# Tuning a minibinder against a Salegentibacter lipocalin-like protein

The target is a lipocalin-like domain-containing protein from Salegentibacter.

Target sequence: MKHYFWMLCMALCFLLSCNSDDSCENSRIAITSMEEEYACNDTRYSLDISTTEEFQLITNIAEYEDKITGTCDPTLIDFTNFDLIIGKVQLTSGNDAIDYSFIESCTEGRNLYVTFIQNDAMIAPVITYHVLVPKAEANKNIEVRIFNQRRA

Starting binder sequence: GVYYINNIDDLEEFMAEASEDVAFIAALIYWENRVKNQGLSDEEAEELWEELMAIFEEVMERKQ

A model of the two together, with the target as the first chain:
Amino acid sequence: MKHYFWMLCMALCFLLSCNSDDSCENSRIAITSMEEEYACNDTRYSLDISTTEEFQLITNIAEYEDKITGTCDPTLIDFTNFDLIIGKVQLTSGNDAIDYSFIESCTEGRNLYVTFIQNDAMIAPVITYHVLVPKAEANKNIEVRIFNQRRA
Amino acid sequence: GVYYINNIDDLEEFMAEASEDVAFIAALIYWENRVKNQGLSDEEAEELWEELMAIFEEVMERKQ
């Protein structure tokens, strides 16, 4: 009885010692979209970029015109206050929606979490994803993490 | 770069390579998205969170 009580106390102390008193705080960064701001419709299919293996960070109109094709008028985009993160992905079924979270971490800079919500349609679409993010003063690293998830 | 997380096994693999704060955030985002998009009940959401935190703690302990 007493020896397993001592082991339980040691386990609790170990768990407490794993806690870090770190003053850094991760933050969710507000984002928007060209669809929301400029009434660009159906951007999953109406915008395109040349690569499927990476994303692009577009910081000005010249880069946009060089790398992006489609029907949305780029002259409306406020590149003074925003940067554009845009990429393309091959899915294995139809796409219902894309959810986004943009988070600055204490240790690894800014991370864009992109979740593709897939349905049962027997198609394999190529989907363009994008967000407009606040322009950063420092050139911080950006990473993209892509989740694929079936709708229940 | 771009990292793909298609399931819990991919998430665990990502956690092993990421810093502790990024690993926790990825688990939180995965959990939030599952709850929202799969219509998890409160009980199902709690069970998933416990599973994710058990994986997170195990991975962080392995990396010490």

None of these binders has been made or tested, so every structure and binding effect is a prediction.

## Mutant 1

Q: What is the impact of aspartate in place of Glu61 on this binder's binding strength?

A: Predicted binding strength is unaffected. Position 61 lies in the binder's third helix, where neither acidic side chain makes lasting contact with the target. The starting design remains the running best.

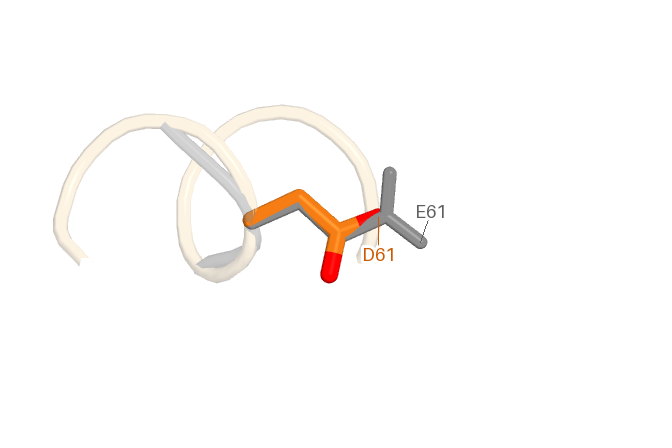
Aspartate (orange) in place of Glu61 (gray), with the old binder overlaid on the new pose and no target residue (blue in other close-ups) near enough to draw. Each close-up shows one of several predicted models, with close polar atoms joined by dashes; some don't hold up in repeat predictions, and the text doesn't count them.

## Mutant 2

Q: Would you expect glutamine in place of Asn33 to help this binder engage the target?

A: Yes, it is predicted to help greatly, and this mutant becomes the running best. In the binder's second helix, Asn33 rests against target Thr115 and hydrogen-bonds to it. The longer glutamine keeps the packing but loses the bond, and binder Gln38 loses its bond to the backbone of target Arg150. These contacts do not explain so large a gain.

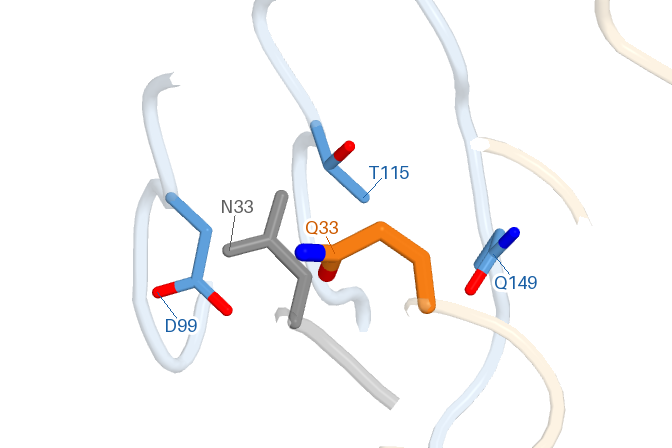
Glutamine in place of Asn33, with target Asp99, Thr115 and Gln149.

## Mutant 3

Q: Does methionine in place of Arg34 strengthen the binder's hold on the target?

A: No, predicted binding stays roughly where it was, so Arg34 remains. Both residues lean from the second helix onto target Gln149, and methionine also bonds to it through its backbone. A positive charge seems unnecessary here.

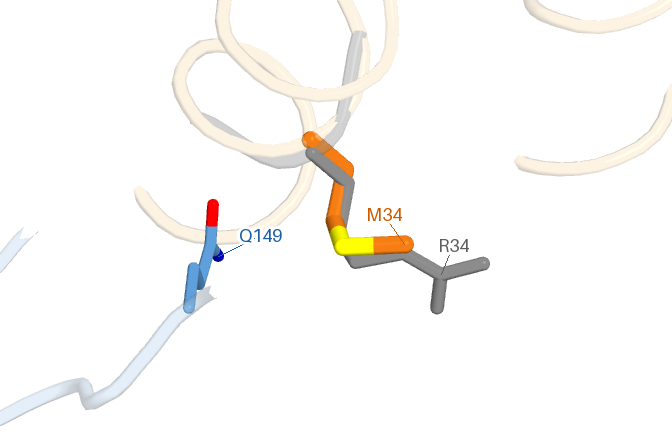
Methionine in place of Arg34, beside target Gln149.

## Mutant 4

Q: How does serine in place of the binder's Gly1 affect binding strength?

A: Computed binding is about the same, and glycine stays. This first residue uses its backbone to hydrogen-bond with target Glu143 and Val144. Serine's hydroxyl adds a bond to Glu143, perhaps worth little at a chain end where water competes for it.

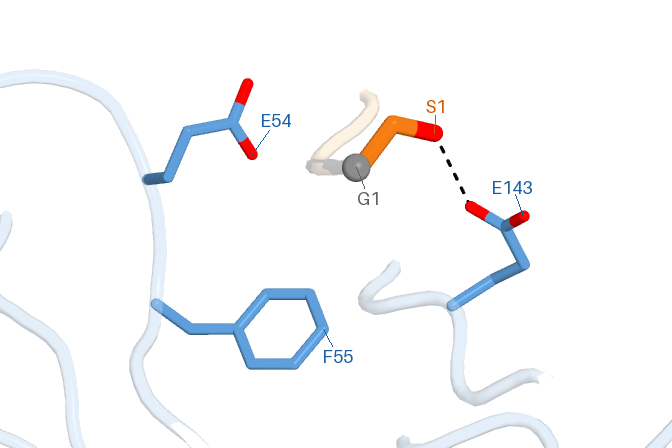
Serine in place of Gly1, with target Glu54, Phe55 and Glu143.

## Mutant 5

Q: Would you expect phenylalanine in place of Tyr4 and isoleucine in place of Ala26 to help the binder?

A: No, the pair is predicted to hinder engagement and is dropped. On the binder's strand, phenylalanine preserves tyrosine's packing against target Val89 and Ile146. In the second helix, Ala26 only grazes target Tyr113 and Phe147, whereas isoleucine presses on Arg145 and Phe147. Either that bulk or the missing hydroxyl could be responsible.

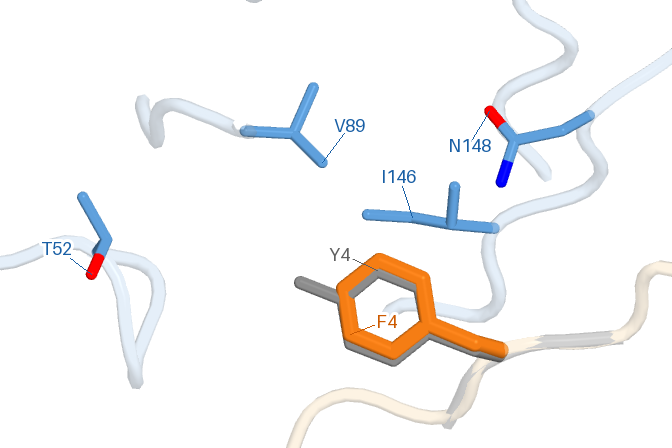
Phenylalanine in place of binder Tyr4, with target Thr52, Val89, Ile146 and Asn148.

## Mutant 6

Q: Do tryptophan in place of Tyr3, glutamine in place of Phe14 and arginine in place of Tyr30 strengthen the binder's hold?

A: No, predicted binding gets much weaker, and the running best stands. Tryptophan keeps the strand's backbone bonds and adds contacts with target Glu143 and Arg145. In the first helix, glutamine trades Phe14's packing against target Arg145 for a hydrogen bond. In the second, arginine scarcely reaches target Phe147, where Tyr30 rested. Losing aromatic packing is a plausible cause, though no substitution is isolated.

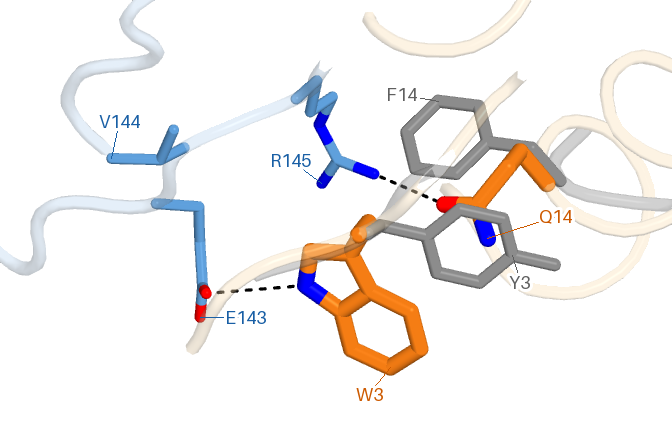
Tryptophan in place of Tyr3 and glutamine in place of binder Phe14, with target Glu143, Val144 and Arg145.

## Mutant 7

Q: What is the impact on this binder of methionine in place of Tyr3, leucine in place of Phe14 and isoleucine in place of Phe24?

A: Modelled binding strength is essentially unaffected, and none is kept. Methionine preserves the backbone pairing with target Val144 and Ile146, and leucine still lies against target Arg145, suggesting that neither position requires a ring. In the second helix, isoleucine gives up only a faint touch on target Ala11 and Phe14.

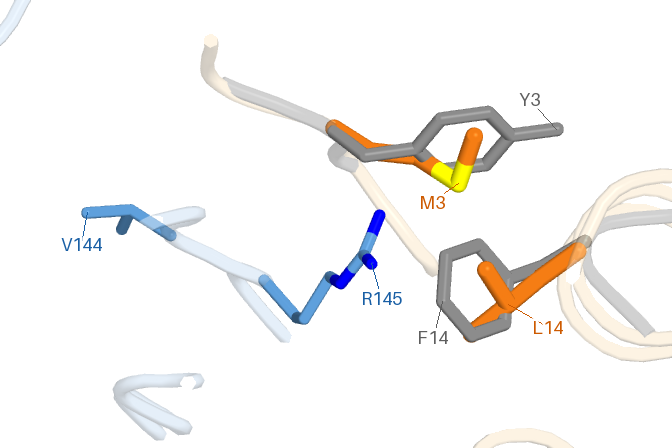
Methionine in place of Tyr3 and leucine in place of binder Phe14, with target Val144 and Arg145.

## Mutant 8

Q: Would you expect tyrosine in place of Phe24 and leucine in place of Gln38 to help the binder engage?

A: No, they are predicted to hinder it severely and are discarded. Both sit in the second helix. Tyrosine finds no stable partner, while leucine, much like glutamine, only skims the target's end, from Arg150 to Ala152. Binder Trp31, Asp42 and Ala45 also come away from target Tyr4. A greasy side chain may suit that charged end poorly, but the contacts leave the size of the loss unexplained.

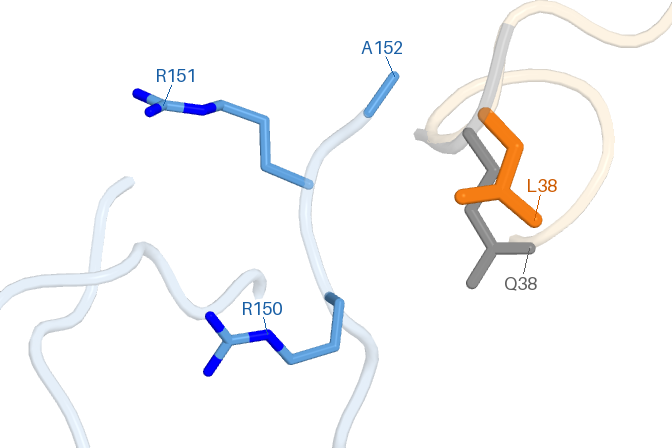
Leucine in place of Gln38, with target Arg150, Arg151 and Ala152.

## Mutant 9

Q: Do tyrosine in place of Gly1 and leucine in place of Ile29 tighten the binder's grip?

A: No, computed binding gets weaker, so neither is adopted. Tyrosine loses the backbone bond to target Glu143. In the second helix, leucine keeps target Tyr113 and Phe147 as neighbours but shifts from Ile103 to Ser101. The cost could come from the lost bond or from leucine's different branching.

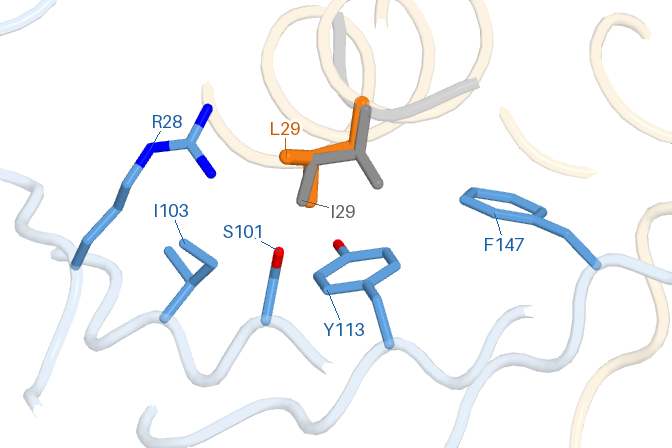
Leucine in place of Ile29, with target Ser101, Ile103, Tyr113 and Phe147.

## Mutant 10

Q: How do tyrosine in place of Ile5 and serine in place of Gln38 affect this binder's binding strength?

A: Predicted binding strength decreases sharply, and the running best is unchanged. Ile5, on the strand, sits against target Phe147. Tyrosine keeps that contact and adds bonds to target Arg145 and Asn148, while serine bonds to the backbone of target Arg150. However, binder Asn6, Ser19 and Asp21 lose packing against target Asn148, Glu108 and Thr107, respectively. The larger ring may shift the binder, though serine's part is unresolved.

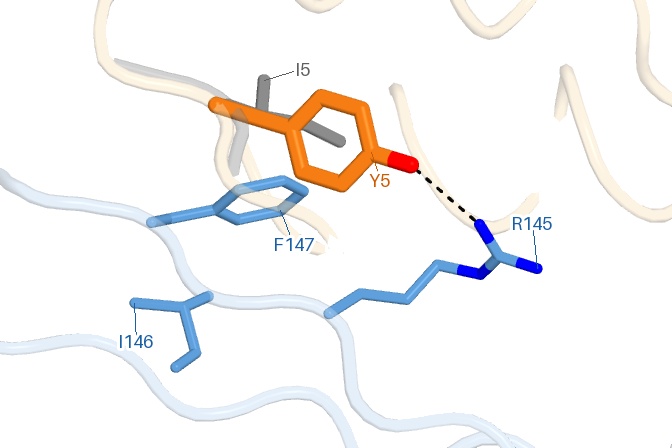
Tyrosine in place of Ile5, with target Arg145, Ile146 and Phe147.

## Mutant 11

Q: Would you expect glutamate in place of Asp42 to help this binder engage the target?

A: No, modelled engagement seems unaffected, and aspartate stays. From the third helix, Asp42 touches target Lys2 and Tyr4 and hydrogen-bonds to the latter. Glutamate loses these contacts, and binder Trp31 and Ala45 also leave target Tyr4, so this patch appears to contribute little.

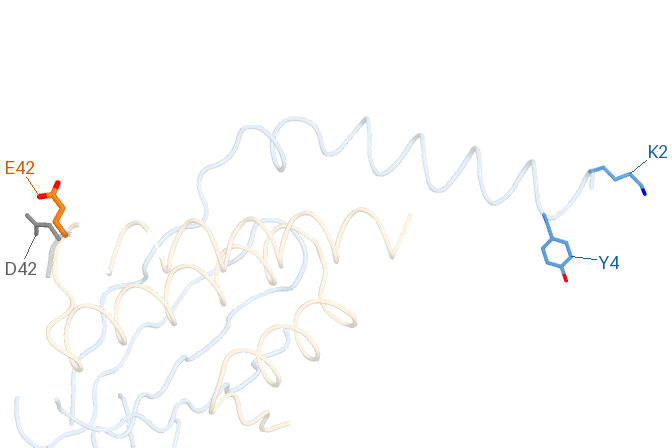
Glutamate in place of Asp42, with target Lys2 and Tyr4.

## Mutant 12

Q: Do glutamate in place of Tyr4, isoleucine in place of Asp21 and arginine in place of Glu46 strengthen the binder's hold?

A: No, predicted binding weakens, and all are dropped. Glutamate gives up packing against target Val89 while bonding to Asn148. In the second helix, isoleucine touches target Phe14 and Glu108 but cannot replace Asp21's hydrogen bonds to target Thr107 and the Cys106 backbone. In the third, arginine loses Glu46's contact with target His3. Any of these losses could contribute.

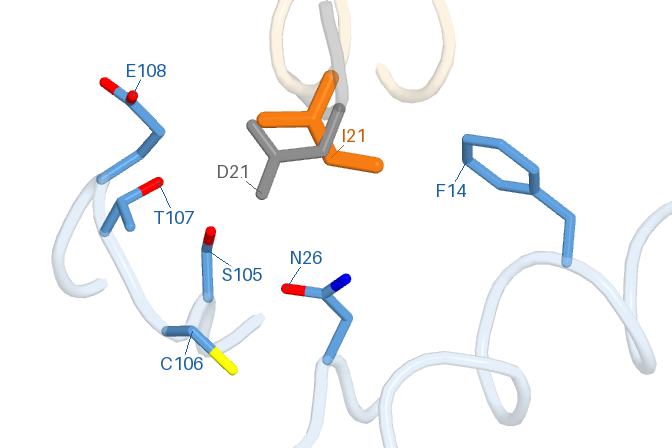
Isoleucine in place of Asp21, with target Phe14, Cys106, Thr107 and Glu108.

## Mutant 13

Q: What is the impact on this binder of leucine in place of Phe24 and tyrosine in place of Glu46?

A: Computed binding strength hardly moves, so neither is retained. Leucine settles against target Phe14 and Leu15, and position 46 switches from target His3 to Met7. New hydrophobic contacts with the target's N-terminal stretch seem to bring little benefit.

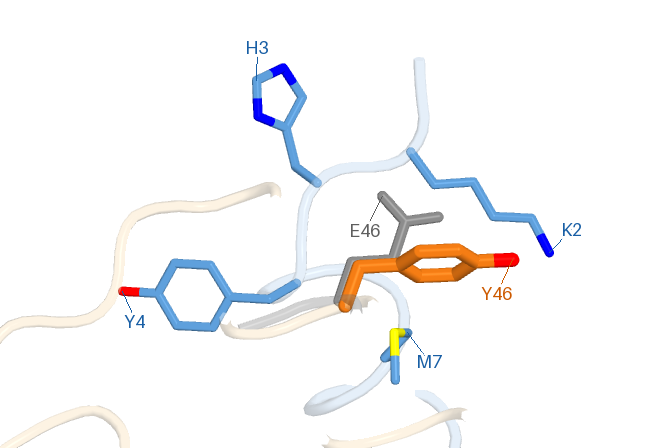
Tyrosine in place of Glu46, with target Lys2, His3, Tyr4 and Met7.

## Mutant 14

Q: Would you expect histidine in place of Asn6 to help the binder engage?

A: No, predicted engagement is much the same, and asparagine stays. In the loop after the binder's strand, histidine preserves the hydrogen bond to target Asn148 but loses the packing against it. The polar contact may be sufficient.

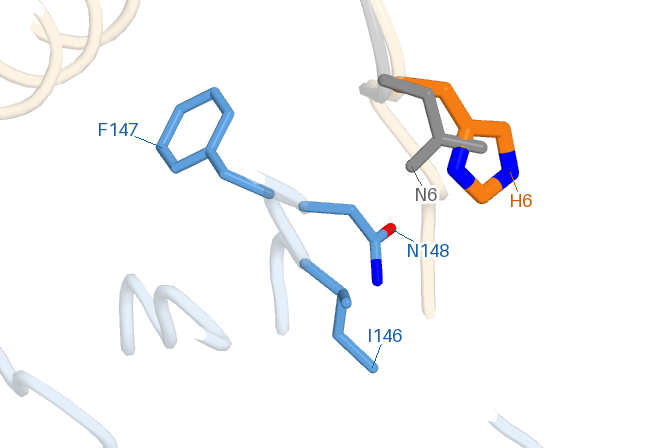
Histidine in place of Asn6, with target Ile146, Phe147 and Asn148.

## Mutant 15

Q: Do aspartate in place of Ile25 and valine in place of Ile29 strengthen the binder's hold?

A: Yes, they strengthen predicted binding, and both join Gln33 in the running best. The positions lie a turn apart in the second helix. Aspartate stays against target Asn26 and Ile103, leaves Tyr113, and gains a hydrogen bond to Asn26 that isoleucine's side chain cannot make. Valine keeps target Tyr113 and Phe147 while exchanging Ile103 for Ser101. The polar partner, the trimmer packing or both may account for the gain.

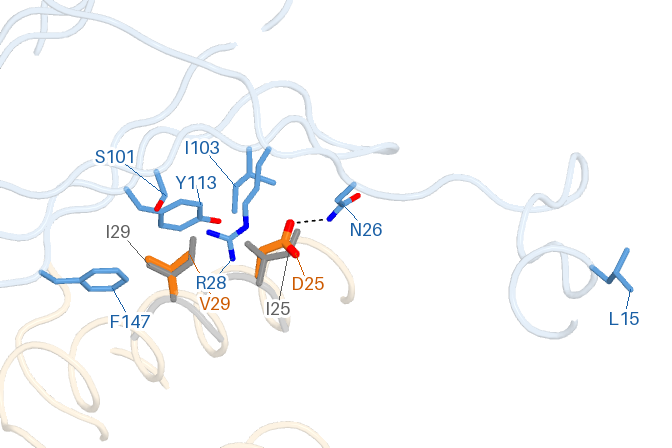
Aspartate in place of Ile25 and valine in place of Ile29, with target Asn26, Ser101, Ile103, Tyr113 and Phe147.

## Mutant 16

Q: How do arginine in place of Tyr3, arginine in place of Glu32 and methionine in place of Arg34 affect this binder?

A: Predicted binding strength increases, making this mutant the running best. The local contacts do not explain why. Positions 3 and 34 keep their interactions, and position 32, in the second helix, swaps a salt bridge with target Arg28 for a normally unfavorable meeting of like charges. Elsewhere, binder Asp21, Gln33 and the Tyr30 backbone gain hydrogen bonds to target Asn26, Asp99 and Gln149, respectively, so the helix may sit better overall. Methionine alone was neutral in mutant 3, and no single substitution can take the credit.

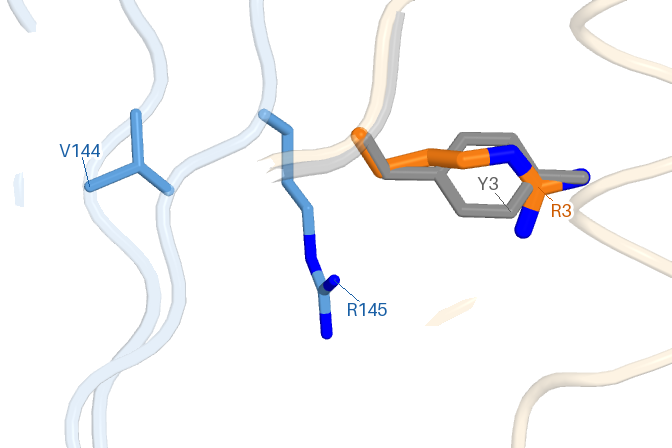
Arginine in place of Tyr3, with target Val144 and Arg145.

## Mutant 17

Q: Would you expect tyrosine in place of Arg3, glutamate in place of Asp21 and asparagine in place of Gln33 to help the binder?

A: No, they are predicted to hinder engagement greatly and are rejected. Tyrosine keeps the strand pairing. Glutamate still bonds to target Ser105 and Thr107 but loses Asn26 and the Cys106 backbone. The shorter asparagine bonds to target Thr115 but no longer reaches Asp99. A cost at position 33 would agree with mutant 2, though the other substitutions may share it.

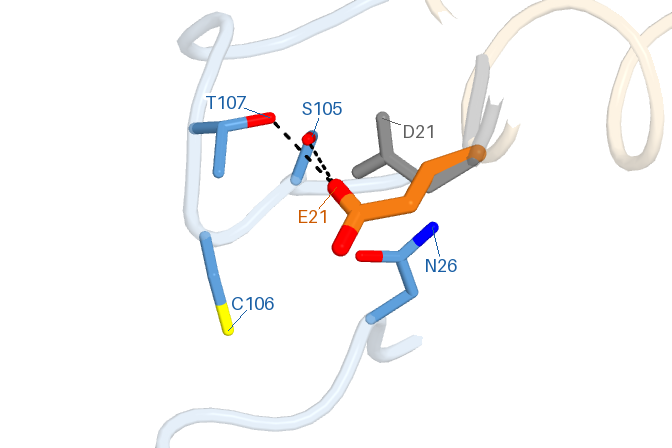
Glutamate in place of Asp21, with target Asn26, Ser105, Cys106 and Thr107.

## Mutant 18

Q: Does leucine in place of each of Val2, Ile5 and Val29 strengthen the binder's hold?

A: No, modelled binding gets weaker, and the running best stands. On the binder's strand, Leu2 loses target Phe55 while Leu5 adds target Arg145. Binder Leu29 reaches target Ser101 and Ile103, but binder Asp25 leaves Ile103 and Asp21 loses its bond to target Cys106. Valine and isoleucine branch next to the backbone and may fit these sites better, although the effects cannot be separated.

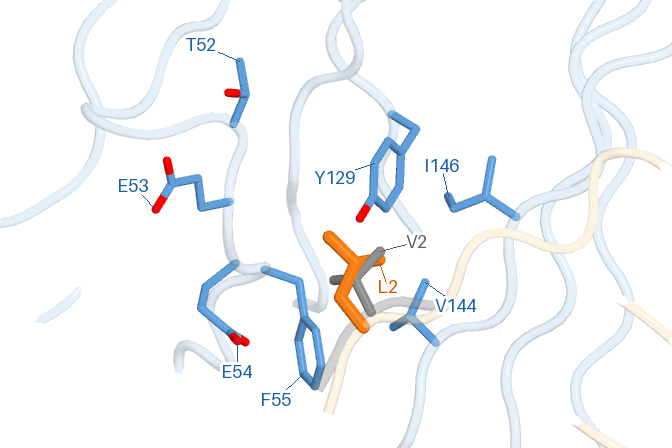
Leucine in place of Val2, with target Glu54, Phe55, Val144 and Ile146.

## What this target wants from a binder

The overall best is mutant 16, predicted to bind far better than the start, with a confidently modelled interface. It carries Arg3, Asp25, Val29, Arg32, Gln33 and Met34.

Final binder sequence: GVRYINNIDDLEEFMAEASEDVAFDAALVYWRQMVKNQGLSDEEAEELWEELMAIFEEVMERKQ

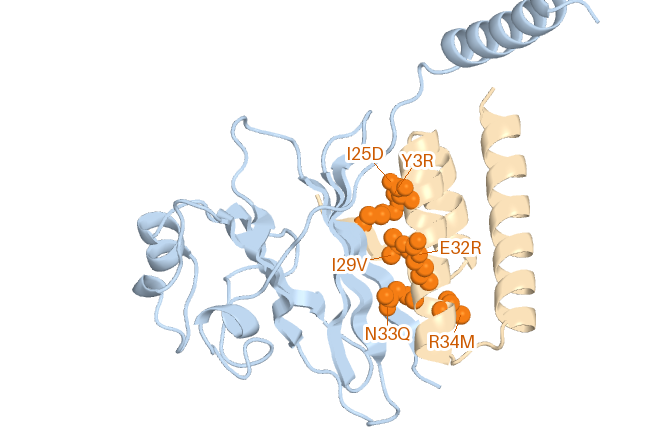
The final complex, with the target pale blue, the binder pale orange and side chains that differ from the start as orange spheres.

The predictions favor a binder strand whose backbone pairs with target Val144 and Ile146, with binder Val2, Tyr4 and Ile5 covering target Phe55, Val89 and Phe147, respectively. Binder position 3 accepts varied side chains, position 6 suits a hydrogen-bonding one, and position 14 seems to prefer a hydrophobic one against target Arg145.

Along the binder's second helix, they most clearly favor glutamine at 33, beside target Asp99 and Thr115. Evidence from combined substitutions also supports short acidic side chains at 21 and 25 near target Asn26, with Asp21 also bonding to target Ser105 through Thr107. It likewise supports compact valine at 29 and tyrosine at 30 against target Phe147.

The predictions disfavor combinations that enlarge binder positions 2, 5 or 26, put leucine at 29, make 14 and 30 strongly polar, or replace Tyr4, Asp21 or Gln38. Reworking the third helix's contacts with the target's N-terminal stretch brings no computed benefit.